Researcher: The target is the alkylhydroperoxidase AhpD core: MSTEPNTTDTAATRNPEEPPRLDWTEPAPDLYKAMVRLDRVAREGVDPVLLELVKIRASQLNRCAFCLDMHSKDALAAGESVERIVQLSAWQESRHFYTAKEIAALELTEAVTVLTDGFVPDEVYARARAAFDETELARLVGAIIVINAWNRFGVTFRLTPGHYTPGQYQHAH

The starting nanobody, numbered sequentially like the target, is: DVQLQESGGGLVQAGGSLRLSCAASGSISNLNVMGWWRQAPGKEREFVARIVYFGAIFLADSVKGRFTISIDSAENTLALQMNRLKPEDTAVYYCFADLDKEYWGQGTQVTVSS

Structure prediction before any mutation:
């Protein structure tokens, strides 16, 4: 015999998790492995602290919950402050939390991510060129593109956030 | 070259638990995929669980809610926790890794008695 529901019992119950739509890495392993190789190459020679901020900001803009789970946890495990992570979505008003180099990277991240909302303005590019040498800038743009690609896979296939554990995977340094 | 060595197999009653381990002899820093596959007598090898570069975990439908996969990169080990085991889970379990190339372990026998 089922117990009659008590409506007060479920007031604090969290919503159930949804499974992902597809493990996209299995049916196209060559595509997946090409993405992994590009990610490793693109992060070489870019400050990993700065790069985690870039990945979080891009993931906020693309609303990729799985990527936010991963990169916020990796940032915290590497010693990043909660304040700097939380302020990223409002960095224009919180510039004193970041270096000039970090701000230049965040500007570029927004322009490259939301490309058709003003393209990449000359002044954004000029500040990036002033902060990064040619190799660093090419790698930074590559890393922005790669996190945007991961974001799109994660959102399209509804990867489940909340279960990422830092330190289970190697990071390029 | 990397070598994979499974351990933790054995005989267990239905409803019981086992934990399989897979030790890698070399670095897994170039991890694309690690996972577990199994093969029952007279059947094709089938997917069980995998973990990928960005930490996502995928499980076969038949083991969801019962099996858990984890990796310890400091120990170079992959684990499969198997709970509420059924006779249908009886198989040789193989560790698999895609690093610089594909590697397979020798397999460990899991037998679930009713």
């Amino acid at each position: 015999m089922s117990t009659e529901p008590n409506t007060t019992d479920t007031a604090a119950t969290r919503n159930p998790e949804e499974p992902p739509r597809l493990d996209w890495t299995e049916p196209a392993p060559d595509l997946y492995k090409a993405m992994v190789r590009l990610d490793r190459v693109a992060r070489e020679g870019v400050d990993p602290v700065l790069l985690e901020l870039v990945k979080i900001r891009a993931s906020q803009l693309n609303r990729c919950a799985f990527c936010l789970d991963m990169h916020s946890k990796d940032a915290l495990a590497a010693g990043e402050s909660v304040e700097r992570i939380v302020q990223l979505s409002a960095w224009q008003e919180s510039r004193h939390f970041y270096t000039a180099k970090e701000i230049a990277a965040l500007e570029l991240t927004e322009a490259v991510t939301v490309l058709t909302d003003g393209f990449v303005p000359d002044e954004v590019y000029a500040r990036a060129r002033a902060a990064f040498d040619e190799t660093e800038l090419a790698r930074l743009v590559g890393a922005i593109i790669v996190i945007n690609a991961w974001n799109r896979f994660g959102v399209t296939f509804r990867l489940t956030p909340g279960h990422y554990t830092p330190g289970q995977y190697q990071h390029a340094h | 070259d990397v070598q994979l060595q499974e351990s933790g197999g054995g005989l267990v009653q239905a409803g019981g638990s086992l934990r399989l381990s897979c030790a890698a002899s070399g670095s897994i820093s170039n991890l694309n995929v690690m996972g577990w596959w199994r093969q029952a007598p007279g059947k094709e090898r089938e997917f069980v669980a995998r973990i990928v570069y960005f930490g996502a975990i995928f499980l076969a439908d038949s083991v969801k809610g019962r099996f858990t996969i984890s990796i310890d990169s400091a120990e170079n080990t992959l684990a499969l926790q198997m709970n509420r085991l059924k006779p249908e889970d009886t198989a040789v379990y193989y560790c698999f890794a895609d690093l610089d190339k594909e590697y397979w372990g020798q397999g460990t026998q899991v037998t679930v008695s009713s």

Modeller: All structures and outcomes here come from computed predictions of the interface, not from measurements of binding.

Researcher: What happens when the first step changes the binder by N32Y/Y53W/F54N/D100G?

Modeller: Predicted affinity decreases sharply, so the starting sequence remains the working design. In its CDR2, F54 nestles among target W24, T25, Y32, F66, M70, W150 and L159, while Y53 hydrogen-bonds to target D39. Asparagine probably suits that largely hydrophobic pocket poorly, but the variant cannot be placed reliably, and no single change can be blamed.

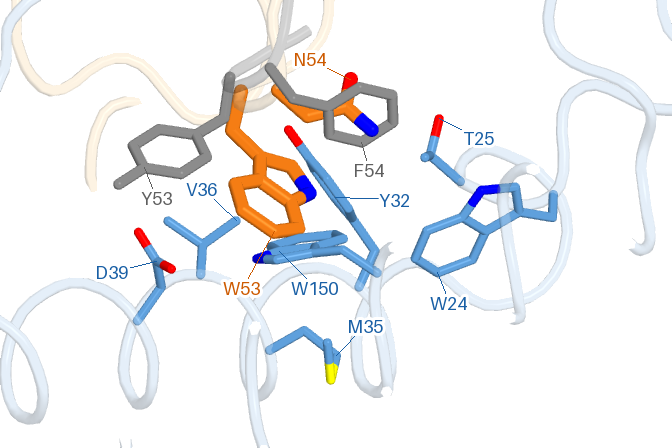
Y53W/F54N laid onto the earlier pose, with old side chains gray, new ones orange, and target residues including W24, Y32, D39 and W150 blue. These views use one predicted model apiece and draw its polar contacts as dashes; some don't hold up in repeat predictions, and the text doesn't count them.

Researcher: What about N30Q/I51Q/F54R/G55I?

Modeller: It lowers predicted affinity and leaves the binding geometry uncertain. Binder N30, I51 and G55 only graze the target, whereas F54 is well surrounded. Burying a charged arginine there is a plausible cost, though the other changes may contribute.

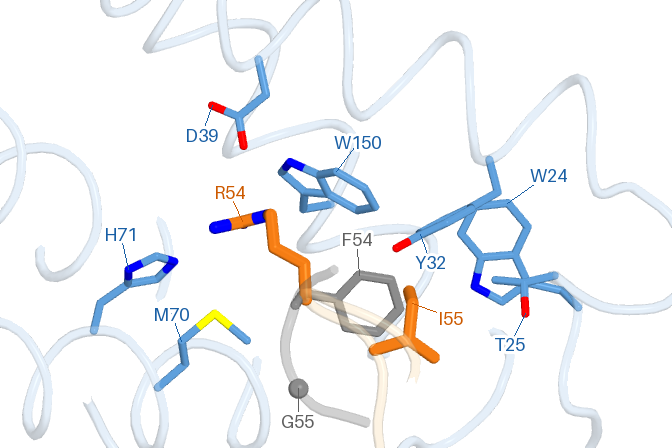
F54R/G55I with target W24, Y32, M70 and W150.

Researcher: And N32A/V33Y, in CDR1?

Modeller: Predicted affinity increases greatly, and this becomes the working design. Where valine hardly reaches target Y32, binder Y33 lies against target P29, Y32 and K33 and hydrogen-bonds to the T25 backbone. Binder A32 keeps the backbone hydrogen bond to target Y32. Nearby, binder S29 and L31 lose their bonds to target R40, while binder N30 gains one to target R43. The tyrosine's reach looks useful, but this step does not separate the two changes.

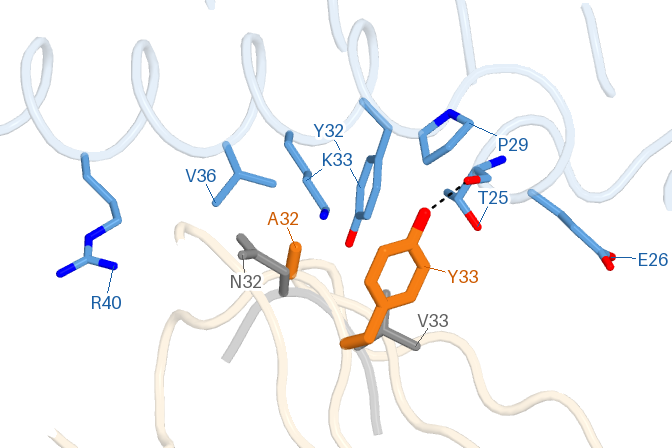
N32A/V33Y with target T25, P29, Y32 and K33.

Researcher: How does L99R fare in CDR3?

Modeller: Predicted affinity decreases. Leucine rests along a target helix at K33, V36, R37 and R40, whereas arginine only brushes K33. The salt bridge from binder D100 to target R37 also disappears. This positively charged stretch probably repels an added positive charge.

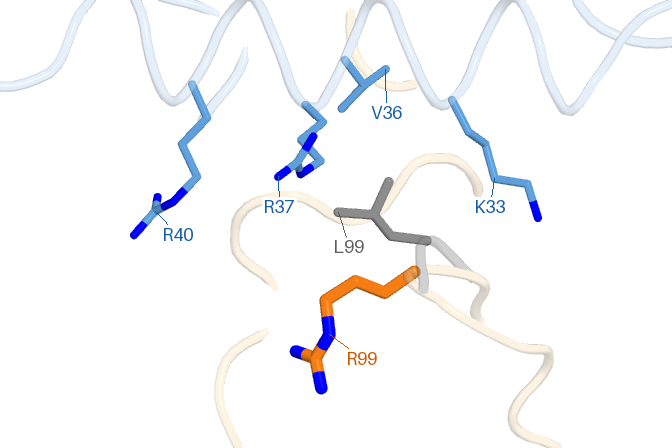
L99R with target K33, V36, R37 and R40.

Researcher: What does D100W do next door?

Modeller: It also reduces predicted affinity. Tryptophan leans against target R37 but cannot reproduce aspartate's salt bridge, and binder Y53 loses its hydrogen bond to target D39. Charge pairing seems more useful here than a large ring.

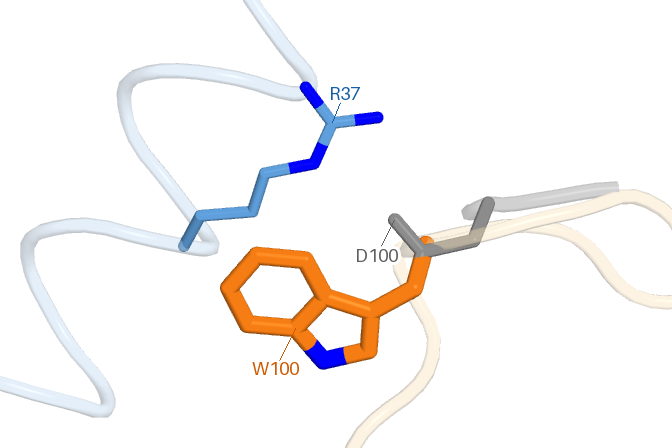
D100W with target R37.

Researcher: How about Y33A/I57R?

Modeller: Predicted affinity goes down. Alanine gives up the ring's contacts with target P29, Y32 and K33, along with the bond to T25. In CDR2, binder I57 has no lasting contact, and its arginine replacement only skims target H163, T165 and Q168.

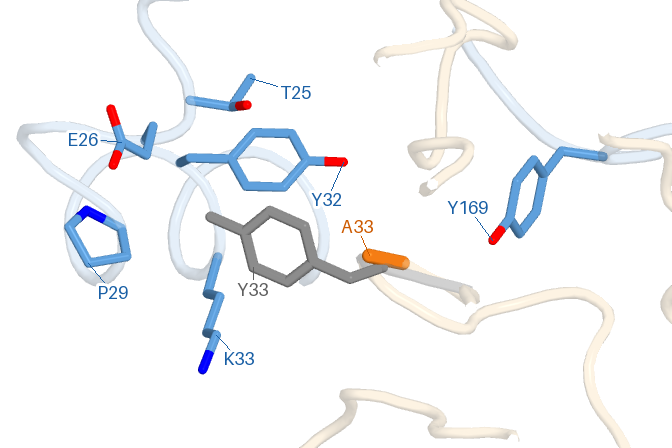
Y33A with target T25, P29, Y32, K33 and Y169.

Researcher: What follows from N30D?

Modeller: Predicted affinity is essentially unchanged, so the working design keeps asparagine. This CDR1 position retains its contacts with target R40, and its hydrogen bond to target R43 becomes a salt bridge. The cost of drawing a charge out of water may offset the added attraction.

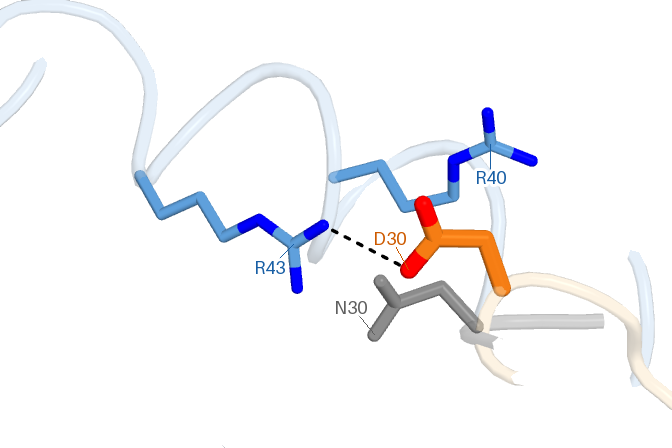
N30D with target R40 and R43.

Researcher: And Y33A by itself?

Modeller: There is a large decrease in predicted affinity. Alanine makes no lasting contact, and binder N30, Y53 and L99 lose contacts with target R43, Y32 and V36, respectively. This isolates the tyrosine's importance and suggests that it steadies neighbouring loops. The milder loss with Y33A/I57R hints that I57R compensates somewhat, although its faint contacts do not explain how.

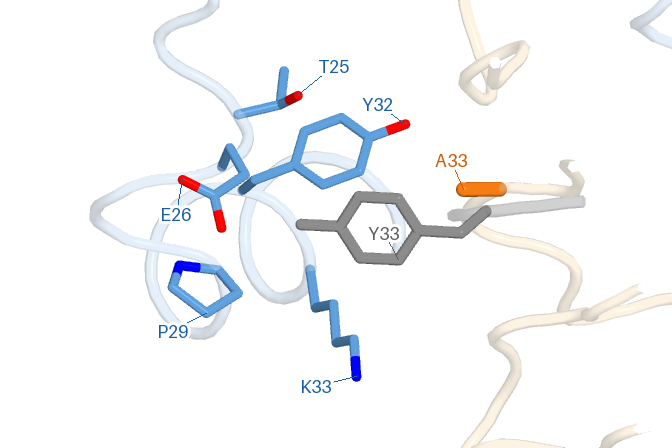
Y33A with target T25, E26, P29, Y32 and K33.

Researcher: What is the result of A32L/F54Y?

Modeller: Predicted affinity falls steeply, and no dependable binding arrangement emerges. Binder A32 sits close against target Y32, so leucine may crowd it. Tyrosine adds a polar hydroxyl where binder F54 meets target F66, M70, W150 and L159. Either change, or both, could be responsible.

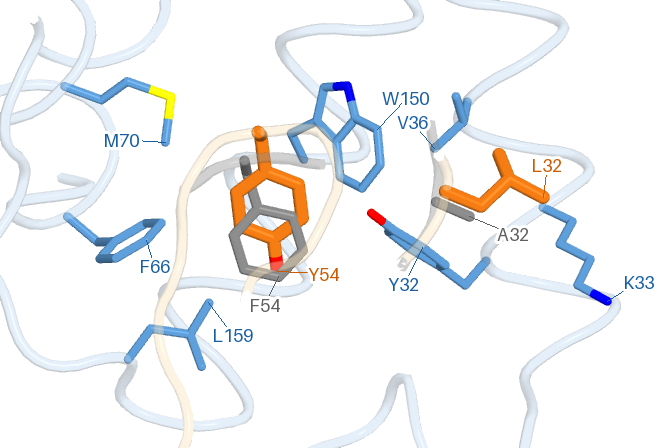
A32L/F54Y with target Y32, V36, F66, M70 and W150.

Researcher: What happens with Y53N?

Modeller: Predicted affinity decreases. Asparagine hydrogen-bonds to target Y32, but abandons tyrosine's contacts with target V36, D39, R40 and W150. Binder F54 also loses touch with target W24, W150 and L159, suggesting that the Y53 ring helps seat its neighbour.

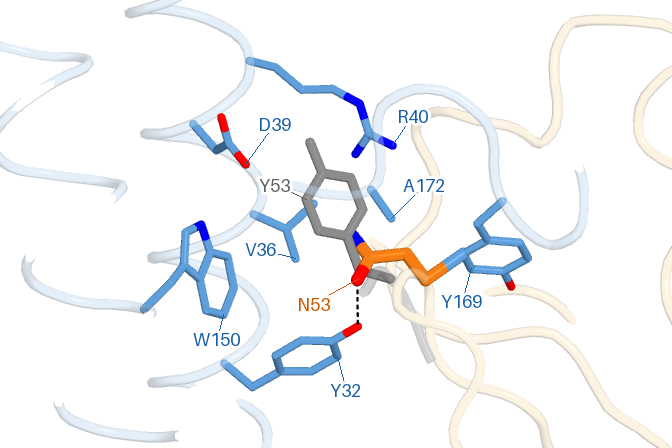
Y53N with target Y32, V36, D39, R40 and W150.

Researcher: And the combination N30D/L31M/A56M/L99I?

Modeller: It increases predicted affinity, and all four changes enter the working design. Binder D30 forms a salt bridge with target R43, while binder M31 has no persistent partner. Binder M56 reaches target L159 as well as F66, and binder I99 holds on to target V36 and R37, though not K33 or R40. Binder A32 gains contact with target K33 and V36. Since N30D alone is neutral, the benefit probably involves the other changes, but none is isolated.

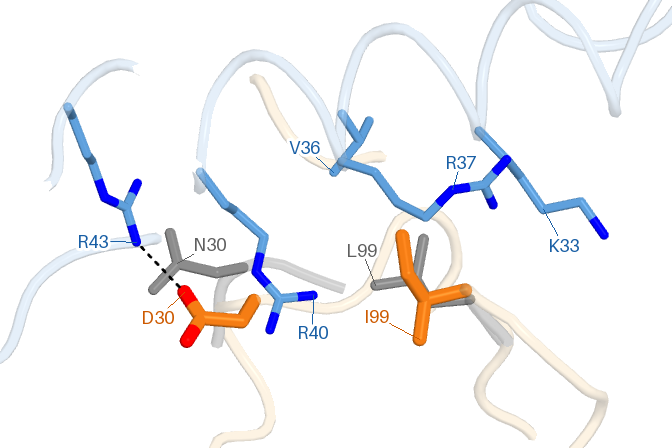
N30D/L99I with target V36, R37, R40 and R43.

Researcher: Where does A32Y lead?

Modeller: To lower predicted affinity. The new tyrosine contacts target K33 and V36 and hydrogen-bonds to R37. However, binder Y33 loses target P29 and K33, and binder I99 loses target V36. A bulky residue here appears to gain contacts at its neighbours' expense.

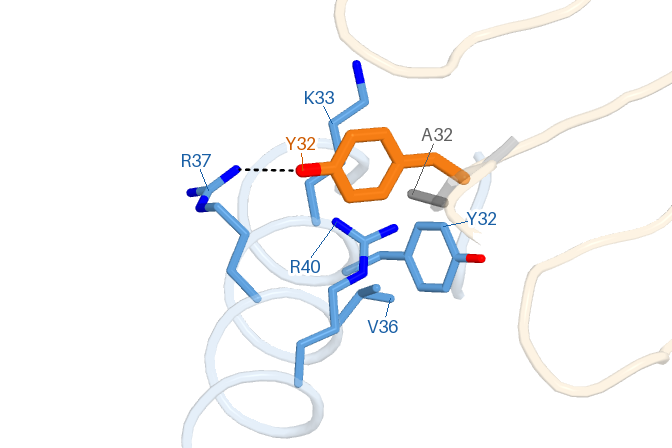
Binder A32Y with target Y32, K33, V36 and R37.

Researcher: What about F58S, in CDR2?

Modeller: Predicted affinity rises, and serine joins the working design. Both side chains only graze target D23, and binder M56 loses contact with target F66 and L159, so the contacts do not explain the gain. A small polar residue may simply suit this peripheral position better than an underused ring.

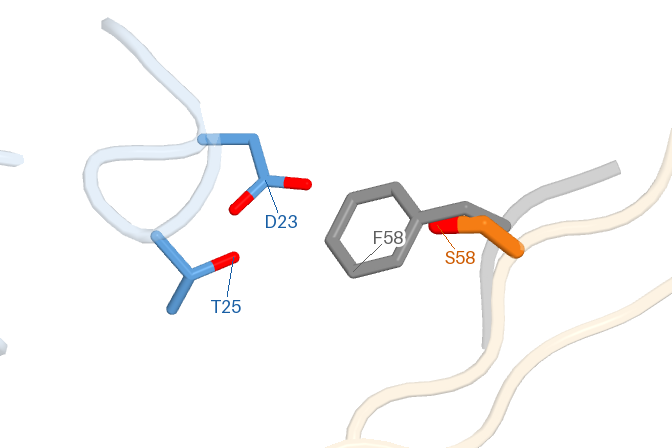
F58S with target D23 and T25.

Researcher: How does D30N/A32F/Y33F/S58F compare?

Modeller: Predicted affinity decreases greatly. Binder N30 lacks the salt bridge to target R43. Binder F33 still lies against target P29 and Y32, but without a hydroxyl it loses the hydrogen bond to the T25 backbone. Binder F32 brings bulk against target K33, V36 and R37, and S58F undoes a favorable change. These costs may add up, though their shares are unknown.

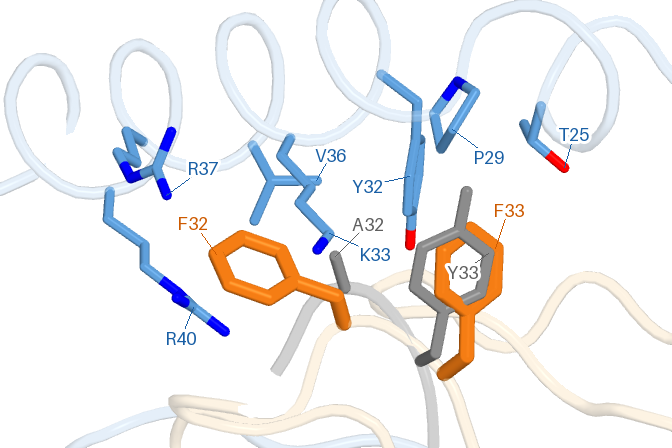
A32F/Y33F with target T25, P29, Y32, K33 and V36.

Researcher: What does M31F/Y53W/M56R/I99V give?

Modeller: A large drop in predicted affinity. Binder W53 reaches target H171 and H173 but forfeits tyrosine's hydrogen bonds to target D39 and R43. Binder R56 gains a salt bridge to target D23 while binder R50 loses its own, suggesting competition. Binder F31 scarcely meets target V36, and binder V99 no longer rests against target R37, though its backbone bond survives. The loss cannot be assigned to one change.

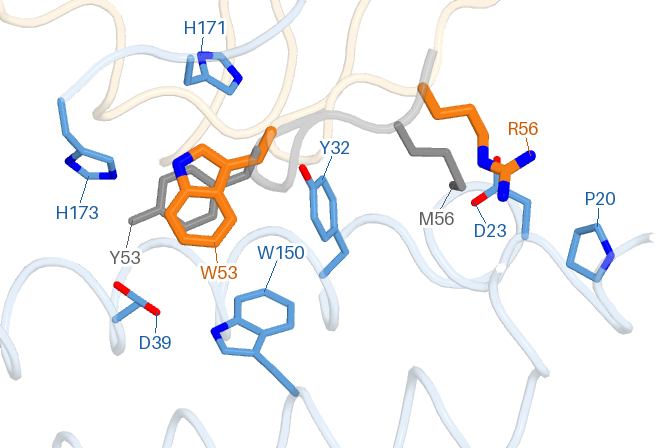
Y53W/M56R with target D23, D39, W150, H171 and H173.

Researcher: And D30F/R50H/Y53L/G55W?

Modeller: Predicted affinity decreases sharply, with no trustworthy placement on the target. The changes remove side chains that pair binder D30 with target R43, binder R50 with target D23 and E26, and binder Y53 with target D39 and R43. Tryptophan in place of glycine may also distort CDR2, but these explanations remain inferences.

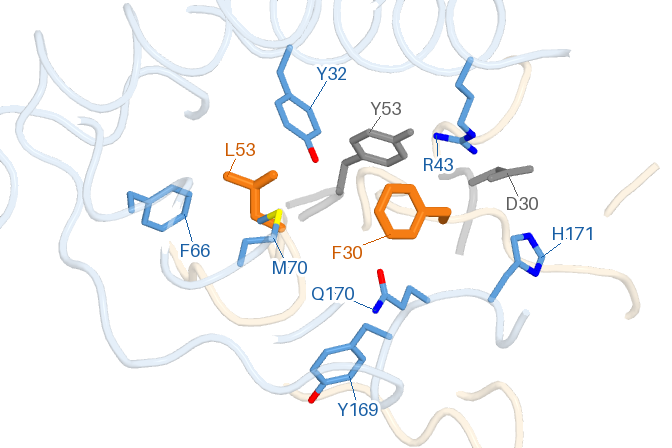
D30F/Y53L with target Y32, R43, F66, M70 and Y169.

Researcher: What is the effect of V52T?

Modeller: It decreases predicted affinity. Valine fits against target T25 and Y32, whereas threonine only brushes them, and binder F54 loses target L159. The side chains are similar in size, so exchanging a methyl for a hydroxyl is the likely cost.

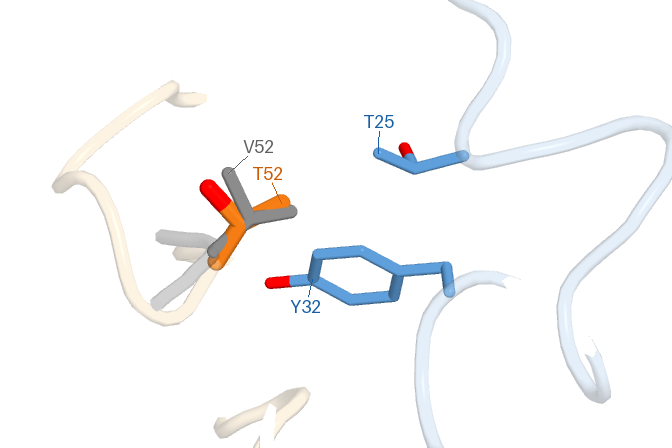
V52T with target T25 and Y32.

Researcher: Which design is best overall?

Modeller: The one carrying N30D/L31M/N32A/V33Y/A56M/F58S/L99I. Its predicted affinity is far above that of the start, and its interface is modelled with confidence. Its sequence is: DVQLQESGGGLVQAGGSLRLSCAASGSISDMAYMGWWRQAPGKEREFVARIVYFGMISLADSVKGRFTISIDSAENTLALQMNRLKPEDTAVYYCFADIDKEYWGQGTQVTVSS

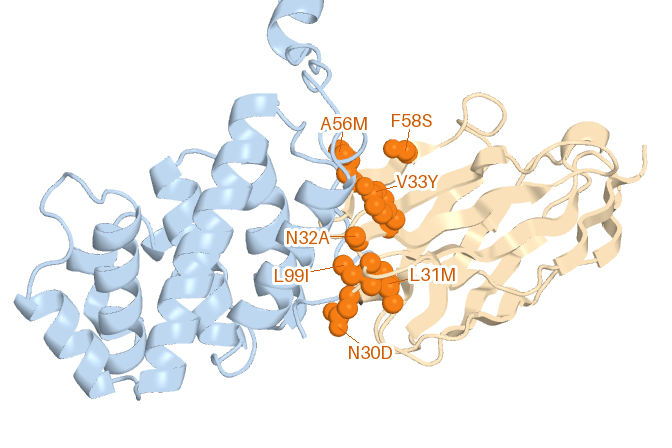
The whole final complex, with the target pale blue, the binder pale orange, and side chains that differ from the start as orange spheres.

Researcher: What does this target want from a binder?

Modeller: The predictions favor an aromatic core: binder Y33 against target P29, Y32 and K33 and bonded to the T25 backbone, binder Y53 bonded to target D39 and R43, and binder F54 in the pocket around target F66, M70 and W150. The case for F54 is less direct, since it only changes alongside other residues.

Around that core, they favor a small alanine at binder position 32, nonpolar valine at 52, serine over phenylalanine at 58, and isoleucine or leucine at 99. Complementary charges line the edges, with binder R50 facing target D23 and E26, and binder D30, D98 and D100 facing target R43, K33 and R37, although asparagine does about as well at 30.

They disfavor bulk at binder position 32, losing the ring at 33 or 53, a polar group at 52, a positive charge at 99 and trading the acid at 100 for a ring. Extra polarity at 54 also looks risky, as does any new contact that displaces those already holding the interface together.